The target is a putative pterin-4-alpha-carbinolamine dehydratase from Flavobacteriales.

Target sequence: MISNKKCIPCQGGIPPLKNKEINLLMKQLEVGWGVYESKEIRKEYLFTKYTDAIIFTNKIAELSEKESHHPFIHIDYKKVTIILFTHKINGLHENDFILASKCDLIFKSLTKNSE

Starting nanobody, numbered sequentially along the chain: QVQLQESGGGLVQAGGSLRLSCAASERTSRIGTAGWFRQGPGKEREFAAAISLGGDGTYYADSVKGRFTISRDNDKNTVYLQMNSLKPDDTAVYYCAATNYQVDYNSDFEEMLDYWGQGTQVTVSS

Predicted structure:
Amino acid sequence: MISNKKCIPCQGGIPPLKNKEINLLMKQLEVGWGVYESKEIRKEYLFTKYTDAIIFTNKIAELSEKESHHPFIHIDYKKVTIILFTHKINGLHENDFILASKCDLIFKSLTKNSE
Amino acid sequence: QVQLQESGGGLVQAGGSLRLSCAASERTSRIGTAGWFRQGPGKEREFAAAISLGGDGTYYADSVKGRFTISRDNDKNTVYLQMNSLKPDDTAVYYCAATNYQVDYNSDFEEMLDYWGQGTQVTVSS
Repeated sequence: MISNKKCIPCQGGIPPLKNKEINLLMKQLEVGWGVYESKEIRKEYLFTKYTDAIIFTNKIAELSEKESHHPFIHIDYKKVTIILFTHKINGLHENDFILASKCDLIFKSLTKNSE
Repeated sequence: QVQLQESGGGLVQAGGSLRLSCAASERTSRIGTAGWFRQGPGKEREFAAAISLGGDGTYYADSVKGRFTISRDNDKNTVYLQMNSLKPDDTAVYYCAATNYQVDYNSDFEEMLDYWGQGTQVTVSS
């Protein structure tokens, strides 16, 4: 479970993940994540209530501080877009996928709907 | 595990039309991004068309643009390639390939596709 891993500091000067590595890590994420320009991953989270979108954002911020890895967070009313990449290597690192998987867990915990 | 199956190939006269279908085997795996590739006699496999679920984007090789149309039916988890105005040079084995997440079209596109069909033969006679 990639969600059980912890982000580690990324050394500059190492190459970003290659396409085969990205492919394997993408299979460990929930549906809805996409790869863009082979350099970042993105997912849009949709909420029925604006306040839940804000709560989600705050929980992502707490996670990001704990892991020392910070996504770009875009809030458009009830939609929150998470964009992850690693600036130091201008591309994707395992940390991006670790954080992505934890974002999905937070979303699941907040959006348990009565079925 | 996603398995892809192509169908709709066959023999057709020049100027004719065929529609290829590519179906994903299982409901637990969605086609996120798909493409069609072809390999003619004595040639390397080449890109023909691609479609992305999330972006509504379609992309075509110059050799087929205006004649081929890629589309999808999300309810059937199926991707189609409508081939019109077929030429003898379109003779090839056509392969469907896909992955279950969104990938934008770029130079690495083919490498990002995980699942490949076995191919269907299209033969265009004069």

All structures and binding effects described here were predicted from computer-modelled interfaces, not measured.

The first variant changed three CDR3 residues of the nanobody, Tyr101 to Glu, Asp104 to Gln and Asp114 to Glu, and scored far below the starting design. No reliable binding pose emerged. Originally, Tyr101 hydrogen-bonded to target Asn23 and lay against target Met26 and Val35, Asp104 bound along target Val35 to Glu37, and Asp114 engaged target Asn23 and Lys27. A carboxylate at 101 would be a poor match for methionine and valine, but the three effects could not be separated.

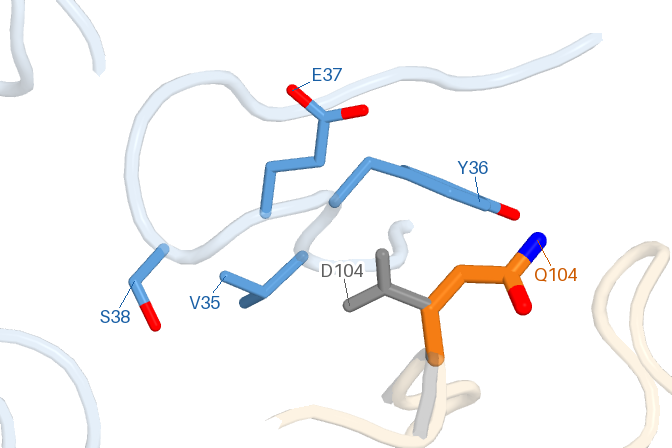
Asp104 to Gln, laid onto the earlier design's pose near target Val35, Tyr36, Glu37 and Ser38, with the old side chain gray, the new one orange and target residues blue. Dashes in these pictures mark polar contacts in a single prediction; the text counts only contacts that most of the models share.

Substituting Gln102 to Trp, Val103 to Trp and Asp108 to Gly in the starting design made binding much less likely, by the model. Again the complex could not be modelled with confidence. Gln102 had paired backbone to backbone with Val35 on a target strand, Val103 had grazed the same residue, and Asp108 had hydrogen-bonded to target Asn19 and Ser38. Two adjacent indole rings may have been too bulky to allow the strand pairing.

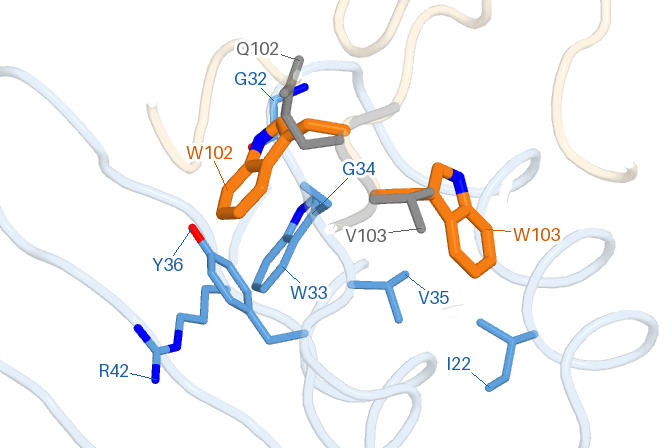
Gln102 to Trp and Val103 to Trp, with target Ile22, Gly32 to Tyr36 and Arg42.

Asp114 to Val alone was predicted to be neutral, and the starting design was retained. The aspartate's salt bridge to target Lys27 and hydrogen bond to target Asn23 gave way to simple packing against Asn23. Binder Tyr101 also settled against Asn23, while binder Asp108 lost its hold on target Asn19. The salt bridge thus appeared dispensable, perhaps because the new packing compensated.

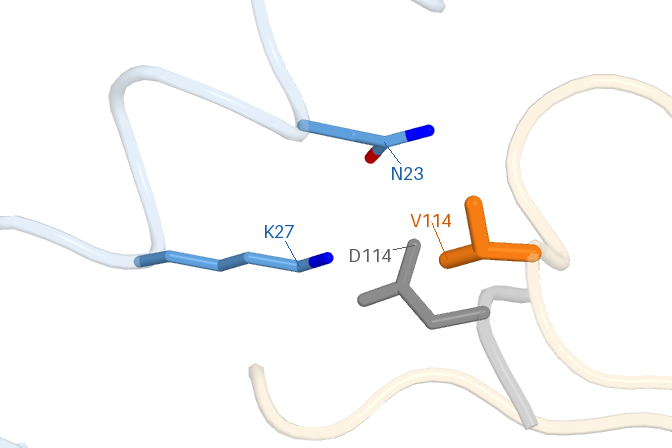
Asp114 to Val, with target Asn23 and Lys27.

With Asp108 to Gly as the only substitution, predicted affinity was higher, and this variant became the best design so far. The aspartate had packed against target Asn19 and hydrogen-bonded to it and to target Ser38, whereas glycine only brushed Asn19. Lost contacts do not explain a gain. Possibly those bonds had not repaid the cost of stripping water from a carboxylate, or glycine let CDR3 adopt a more comfortable conformation.

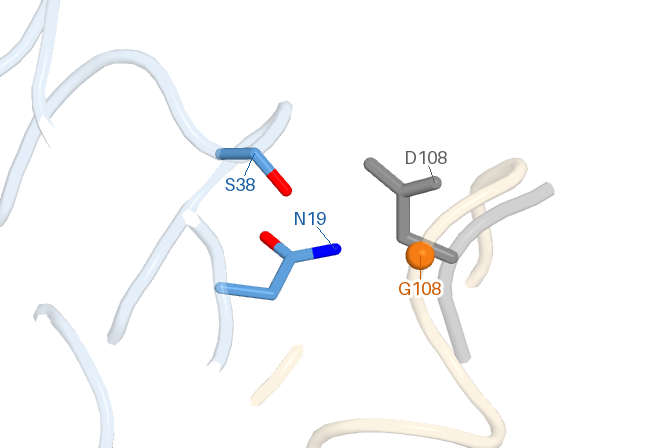
Asp108 to Gly, with target Asn19 and Ser38.

On the Gly108 background, the combination of Gln102 to Val, Asp104 to Ser and Met112 to Phe ranked much higher, and all three substitutions were carried forward. Val102 kept the backbone pairing with target Val35 and packed against target Tyr36, to which the glutamine had hydrogen-bonded. Ser104 preserved the aspartate's contacts, including a hydrogen bond to the backbone of target Glu37, without placing a negative charge beside that glutamate. Phe112 reached target Val35 in addition to the Asn19 and Ile22 touched by the methionine. Strand-favoring valine, relief of repulsion and broader nonpolar packing were all plausible contributors.

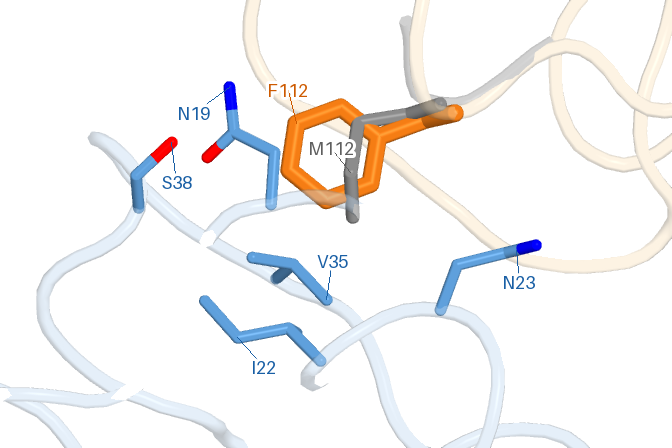
Met112 to Phe, with target Asn19, Ile22, Asn23, Val35 and Ser38.

Phe112 to Tyr scored about level with the best design so far and was not kept. The ring held its place against target Asn19, Ile22 and Val35, and the tyrosine added hydrogen bonds to target Asn19 and Ser38. Binder Gly108 and Glu111 also gained contacts, with target Asn19 and Lys20 respectively. The extra bonds may merely have replaced bonds to water, leaving ring packing as the main contribution.

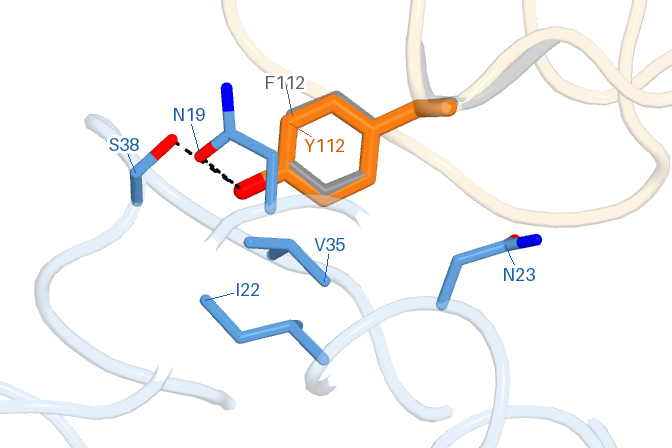
Phe112 to Tyr, with target Asn19, Ile22, Asn23, Val35 and Ser38.

Combining Tyr101 to Phe, Ser104 to Ala and Phe112 to Tyr was predicted to be strongly deleterious. Phe101 still packed against target Met26 and Val35 but could not hydrogen-bond to target Asn23, and Ala104 lost the bond to the backbone of target Glu37. Binder Val102 shifted its packing from target Tyr36 to Gly34. Since Tyr112, which again bonded to target Asn19 and Ser38, had been neutral alone, one or both of the missing hydroxyls at 101 and 104 were the likelier cause.

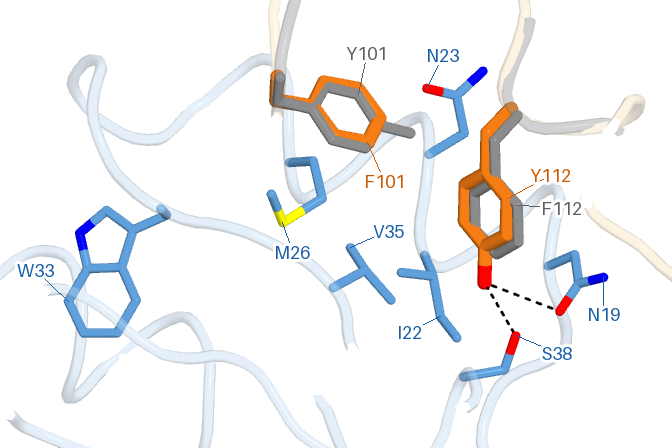
Phe112 to Tyr and Tyr101 to Phe, with target Asn19, Ile22, Asn23, Met26, Trp33, Val35 and Ser38.

The single substitution Tyr101 to Leu ranked far below the best design so far. Leucine retained the contact with target Met26 but neither reached target Val35 nor bonded to target Asn23, and neighboring binder Val102 came away from target Tyr36. Hydrophobicity alone was apparently insufficient at a position where tyrosine had spanned the target's helix and strand.

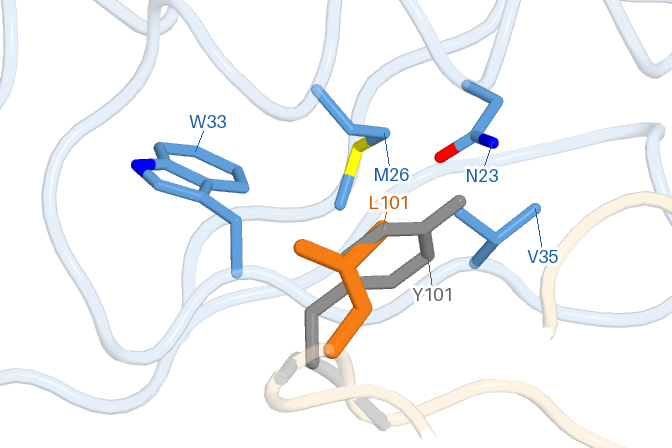
Tyr101 to Leu, with target Asn23, Met26, Trp33 and Val35.

Predicted affinity was also much lower for a variant carrying Gly54 to Asp in CDR2, with Ser104 to Asp and Phe112 to Ser in CDR3. Position 54, previously without a stable contact, now just grazed target Tyr36. Asp104 kept the serine's bonds but restored the negative charge beside target Glu37, while Ser112 was too small to fill the ring's place against target Ile22 and Val35. Repulsion and lost packing could each have contributed.

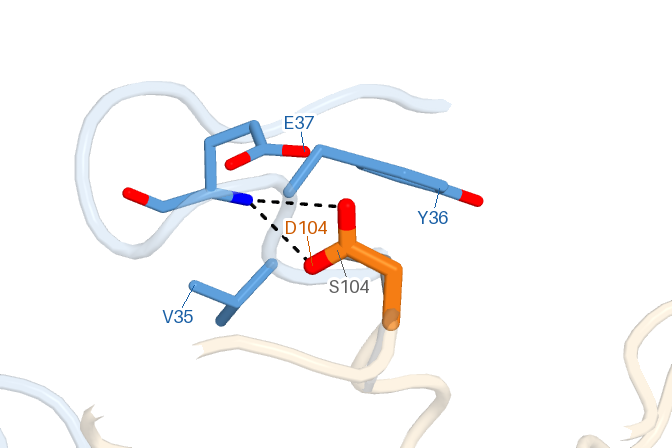
Ser104 to Asp, with target Val35, Tyr36 and Glu37.

Ser104 to Asp, Asn106 to Asp and Asp114 to Thr together scored far below the best design so far. Asp104 maintained the contacts along the target strand, but Asp106 lost the asparagine's hydrogen bond to target Ser38 and made no lasting contact. Thr114 gave up both the salt bridge to target Lys27 and the bond to target Asn23. New contacts from binder Ser107 to target Glu37 and Ser38 did not make up the difference. Added acidity near Glu37 may have been unfavorable, although no substitution was isolated.

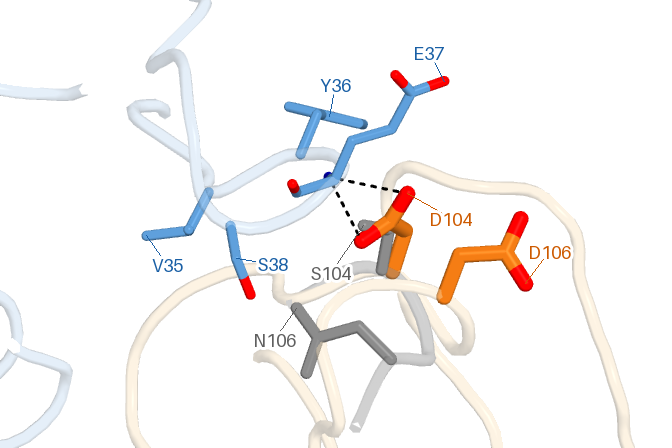
Ser104 to Asp and Asn106 to Asp, with target Val35, Tyr36, Glu37 and Ser38.

By the model, Tyr101 to Trp left the nanobody far less likely to bind. The indole lay along the target helix against Asn23, Met26 and Lys27, without the tyrosine's hydrogen bond to Asn23 or its contact with target Val35. Leucine had lost the same two interactions, suggesting that they mattered more than the amount of nonpolar surface.

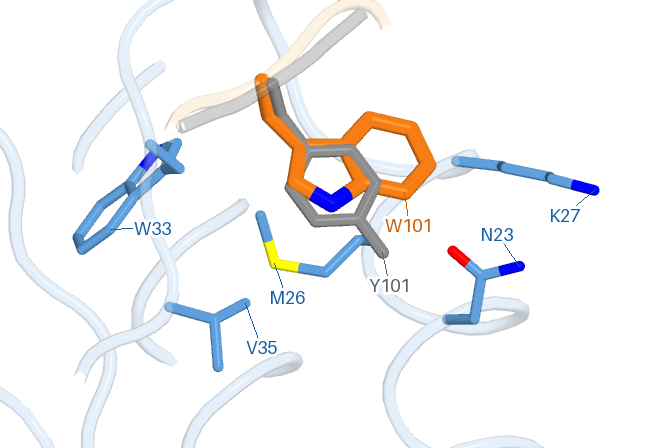
Tyr101 to Trp, with target Asn23, Met26, Lys27, Trp33 and Val35.

A variant with Tyr101 to Leu, Asn106 to Arg and Asp114 to Glu ranked much lower than the best design so far. Its pose was too uncertain for new contacts to be assigned. The replaced residues had supplied hydrogen bonds to target Asn23 and Ser38 and the salt bridge to target Lys27. Leu101 had already been costly by itself, so little could be concluded about the other two.

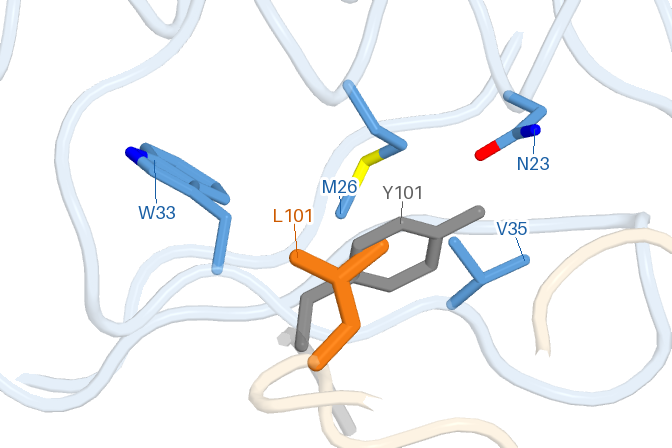
Tyr101 to Leu, with target Asn23, Met26, Trp33 and Val35.

The model predicted a large deleterious effect for Tyr101 to Trp combined with Ser104 to Glu and Phe112 to Met. Trp101 again lacked the bond to target Asn23 and the contact with target Val35. Glu104 kept the serine's interactions but brought a like charge close to target Glu37, and Met112 did not reach target Ile22. The tryptophan alone could have accounted for the decline.

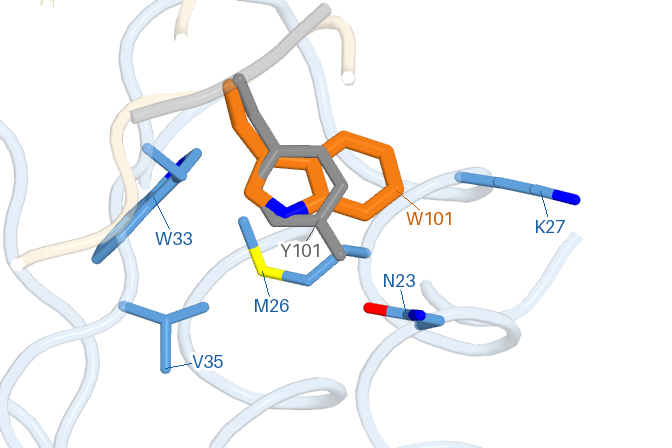
Tyr101 to Trp, with target Asn23, Met26, Lys27, Trp33 and Val35.

Ser104 to Trp scored below the best design so far, though less severely. The backbone pairing with target Val35 and the packing on target Tyr36 both survived, but the hydrogen bond to the backbone of target Glu37 did not. A small hydroxyl-bearing side chain seemed to suit the end of this strand better than a large ring.

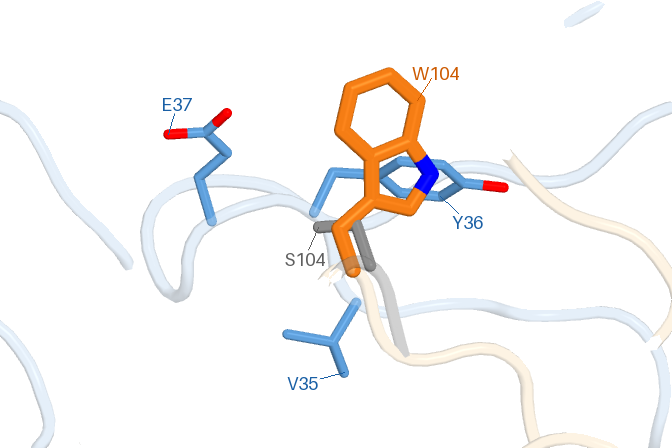
Ser104 to Trp, with target Val35, Tyr36 and Glu37.

Lengthening Asp114 to Glu gave a much lower predicted affinity. The glutamate kept the salt bridge and packed against target Lys27, but the hydrogen bond to target Asn23 disappeared, as did the one from binder Asn106 to target Ser38. Valine had also lacked the Asn23 bond, without penalty in the starting design, so that loss was an incomplete explanation. The longer side chain may have displaced the loop.

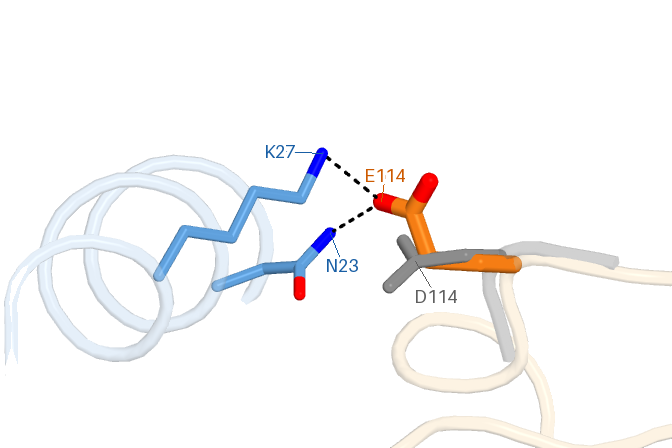
Asp114 to Glu, with target Asn23 and Lys27.

Three conservative substitutions, Tyr101 to Phe, Val103 to Ile and Ser107 to Thr, together ranked far lower than the best design so far. Positions 103 and 107 remained at the fringe, scarcely contacting target Val35 and Asn19 respectively. Phe101 preserved the packing on target Met26 and Val35 but touched target Asn23 without hydrogen-bonding to it. This pointed to the tyrosine hydroxyl, although Phe101 was never tested alone.

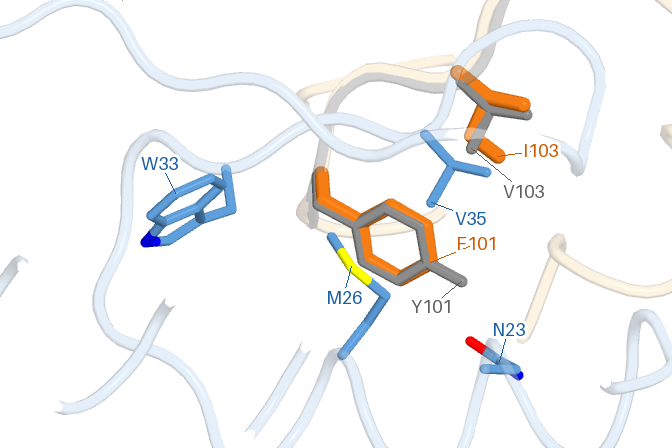
Tyr101 to Phe and Val103 to Ile, with target Asn23, Met26, Trp33 and Val35.

Ser52 to Asn in CDR2, together with the reversions Val102 to Gln and Phe112 to Met, was predicted to be strongly deleterious. Position 52 made no consistent contact in either form. Gln102 kept the backbone pairing but hydrogen-bonded to target Tyr36 instead of packing against it, and Met112 touched the same target residues as the ring had. These modest differences did not readily explain so large a drop, but they were consistent with a preference for valine at 102, phenylalanine at 112, or both.

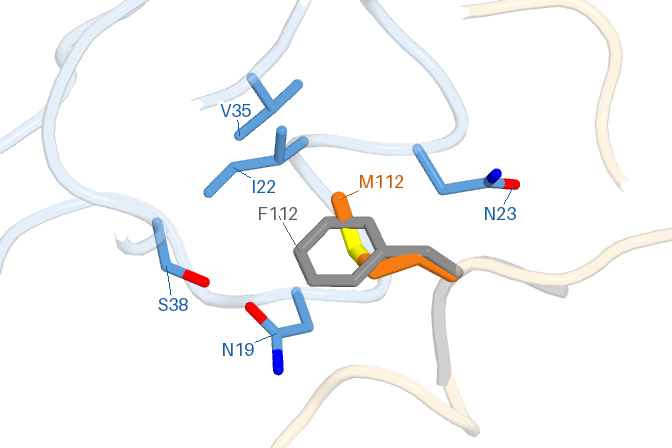
Phe112 to Met, with target Asn19, Ile22, Asn23, Val35 and Ser38.

The CDR3 substitutions Thr99 to Val, Asn106 to Ser and Glu111 to Asp were predicted to be beneficial as a set, and were kept. Val99, like the threonine, only skimmed target Asn23. Ser106 retained the hydrogen bond to target Ser38 and added packing on target Glu37, while Asp111 touched target Lys20 as well as Asn19. New hydrogen bonds also formed from the backbones of binder Ser107 and Gly108 to target Asn19, and from that of Phe112 to target Asn23. The shorter side chains at 106 and 111 may have let the loop sit closer to the helix, though the credit could not be divided.

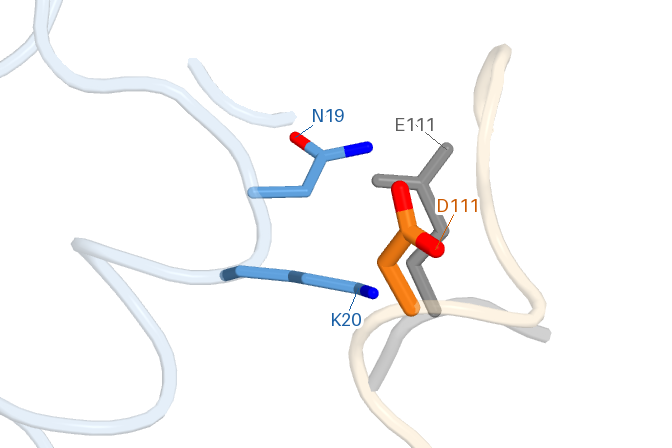
Glu111 to Asp, with target Asn19 and Lys20.

This variant was the best overall, ranking far above the starting design with a confidently modelled interface. It carried Val99, Val102, Ser104, Ser106, Gly108, Asp111 and Phe112 in place of the original residues.

Final nanobody: QVQLQESGGGLVQAGGSLRLSCAASERTSRIGTAGWFRQGPGKEREFAAAISLGGDGTYYADSVKGRFTISRDNDKNTVYLQMNSLKPDDTAVYYCAAVNYVVSYSSGFEDFLDYWGQGTQVTVSS

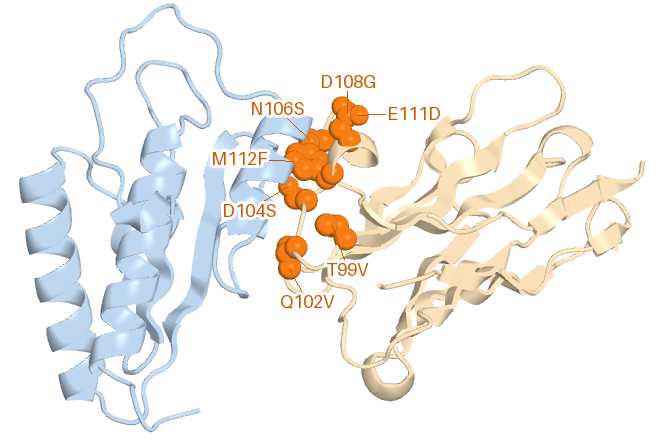
The whole final complex, with the target pale blue, the binder pale orange and side chains that differ from the start as orange spheres.

Overall, the predictions favored a CDR3 that paired with the target strand at Val35 and packed against the helix from Asn19 to Lys27. Binder Tyr101 appeared central, offering a ring for target Met26 and Val35 and a hydroxyl for target Asn23, and every variant that replaced it scored far lower. Binder positions 102 and 104 supplied the backbone pairing, best with valine against target Tyr36 and a small, uncharged serine bonding to the backbone of target Glu37. At binder position 112, either phenylalanine or tyrosine suited target Ile22 and Val35. Glycine at binder position 108 and short polar side chains at 106 and 111 were favored near target Asn19, Lys20 and Ser38. Binder Asp114 engaged target Asn23 and Lys27, and valine was tolerated there in the starting design. The predictions argued against replacing Tyr101, lengthening 114 to glutamate or placing tryptophan at 104, and, on the weaker evidence of combined substitutions, against bulky rings at 102 and 103, a small residue at 112 and acidic side chains near target Glu37.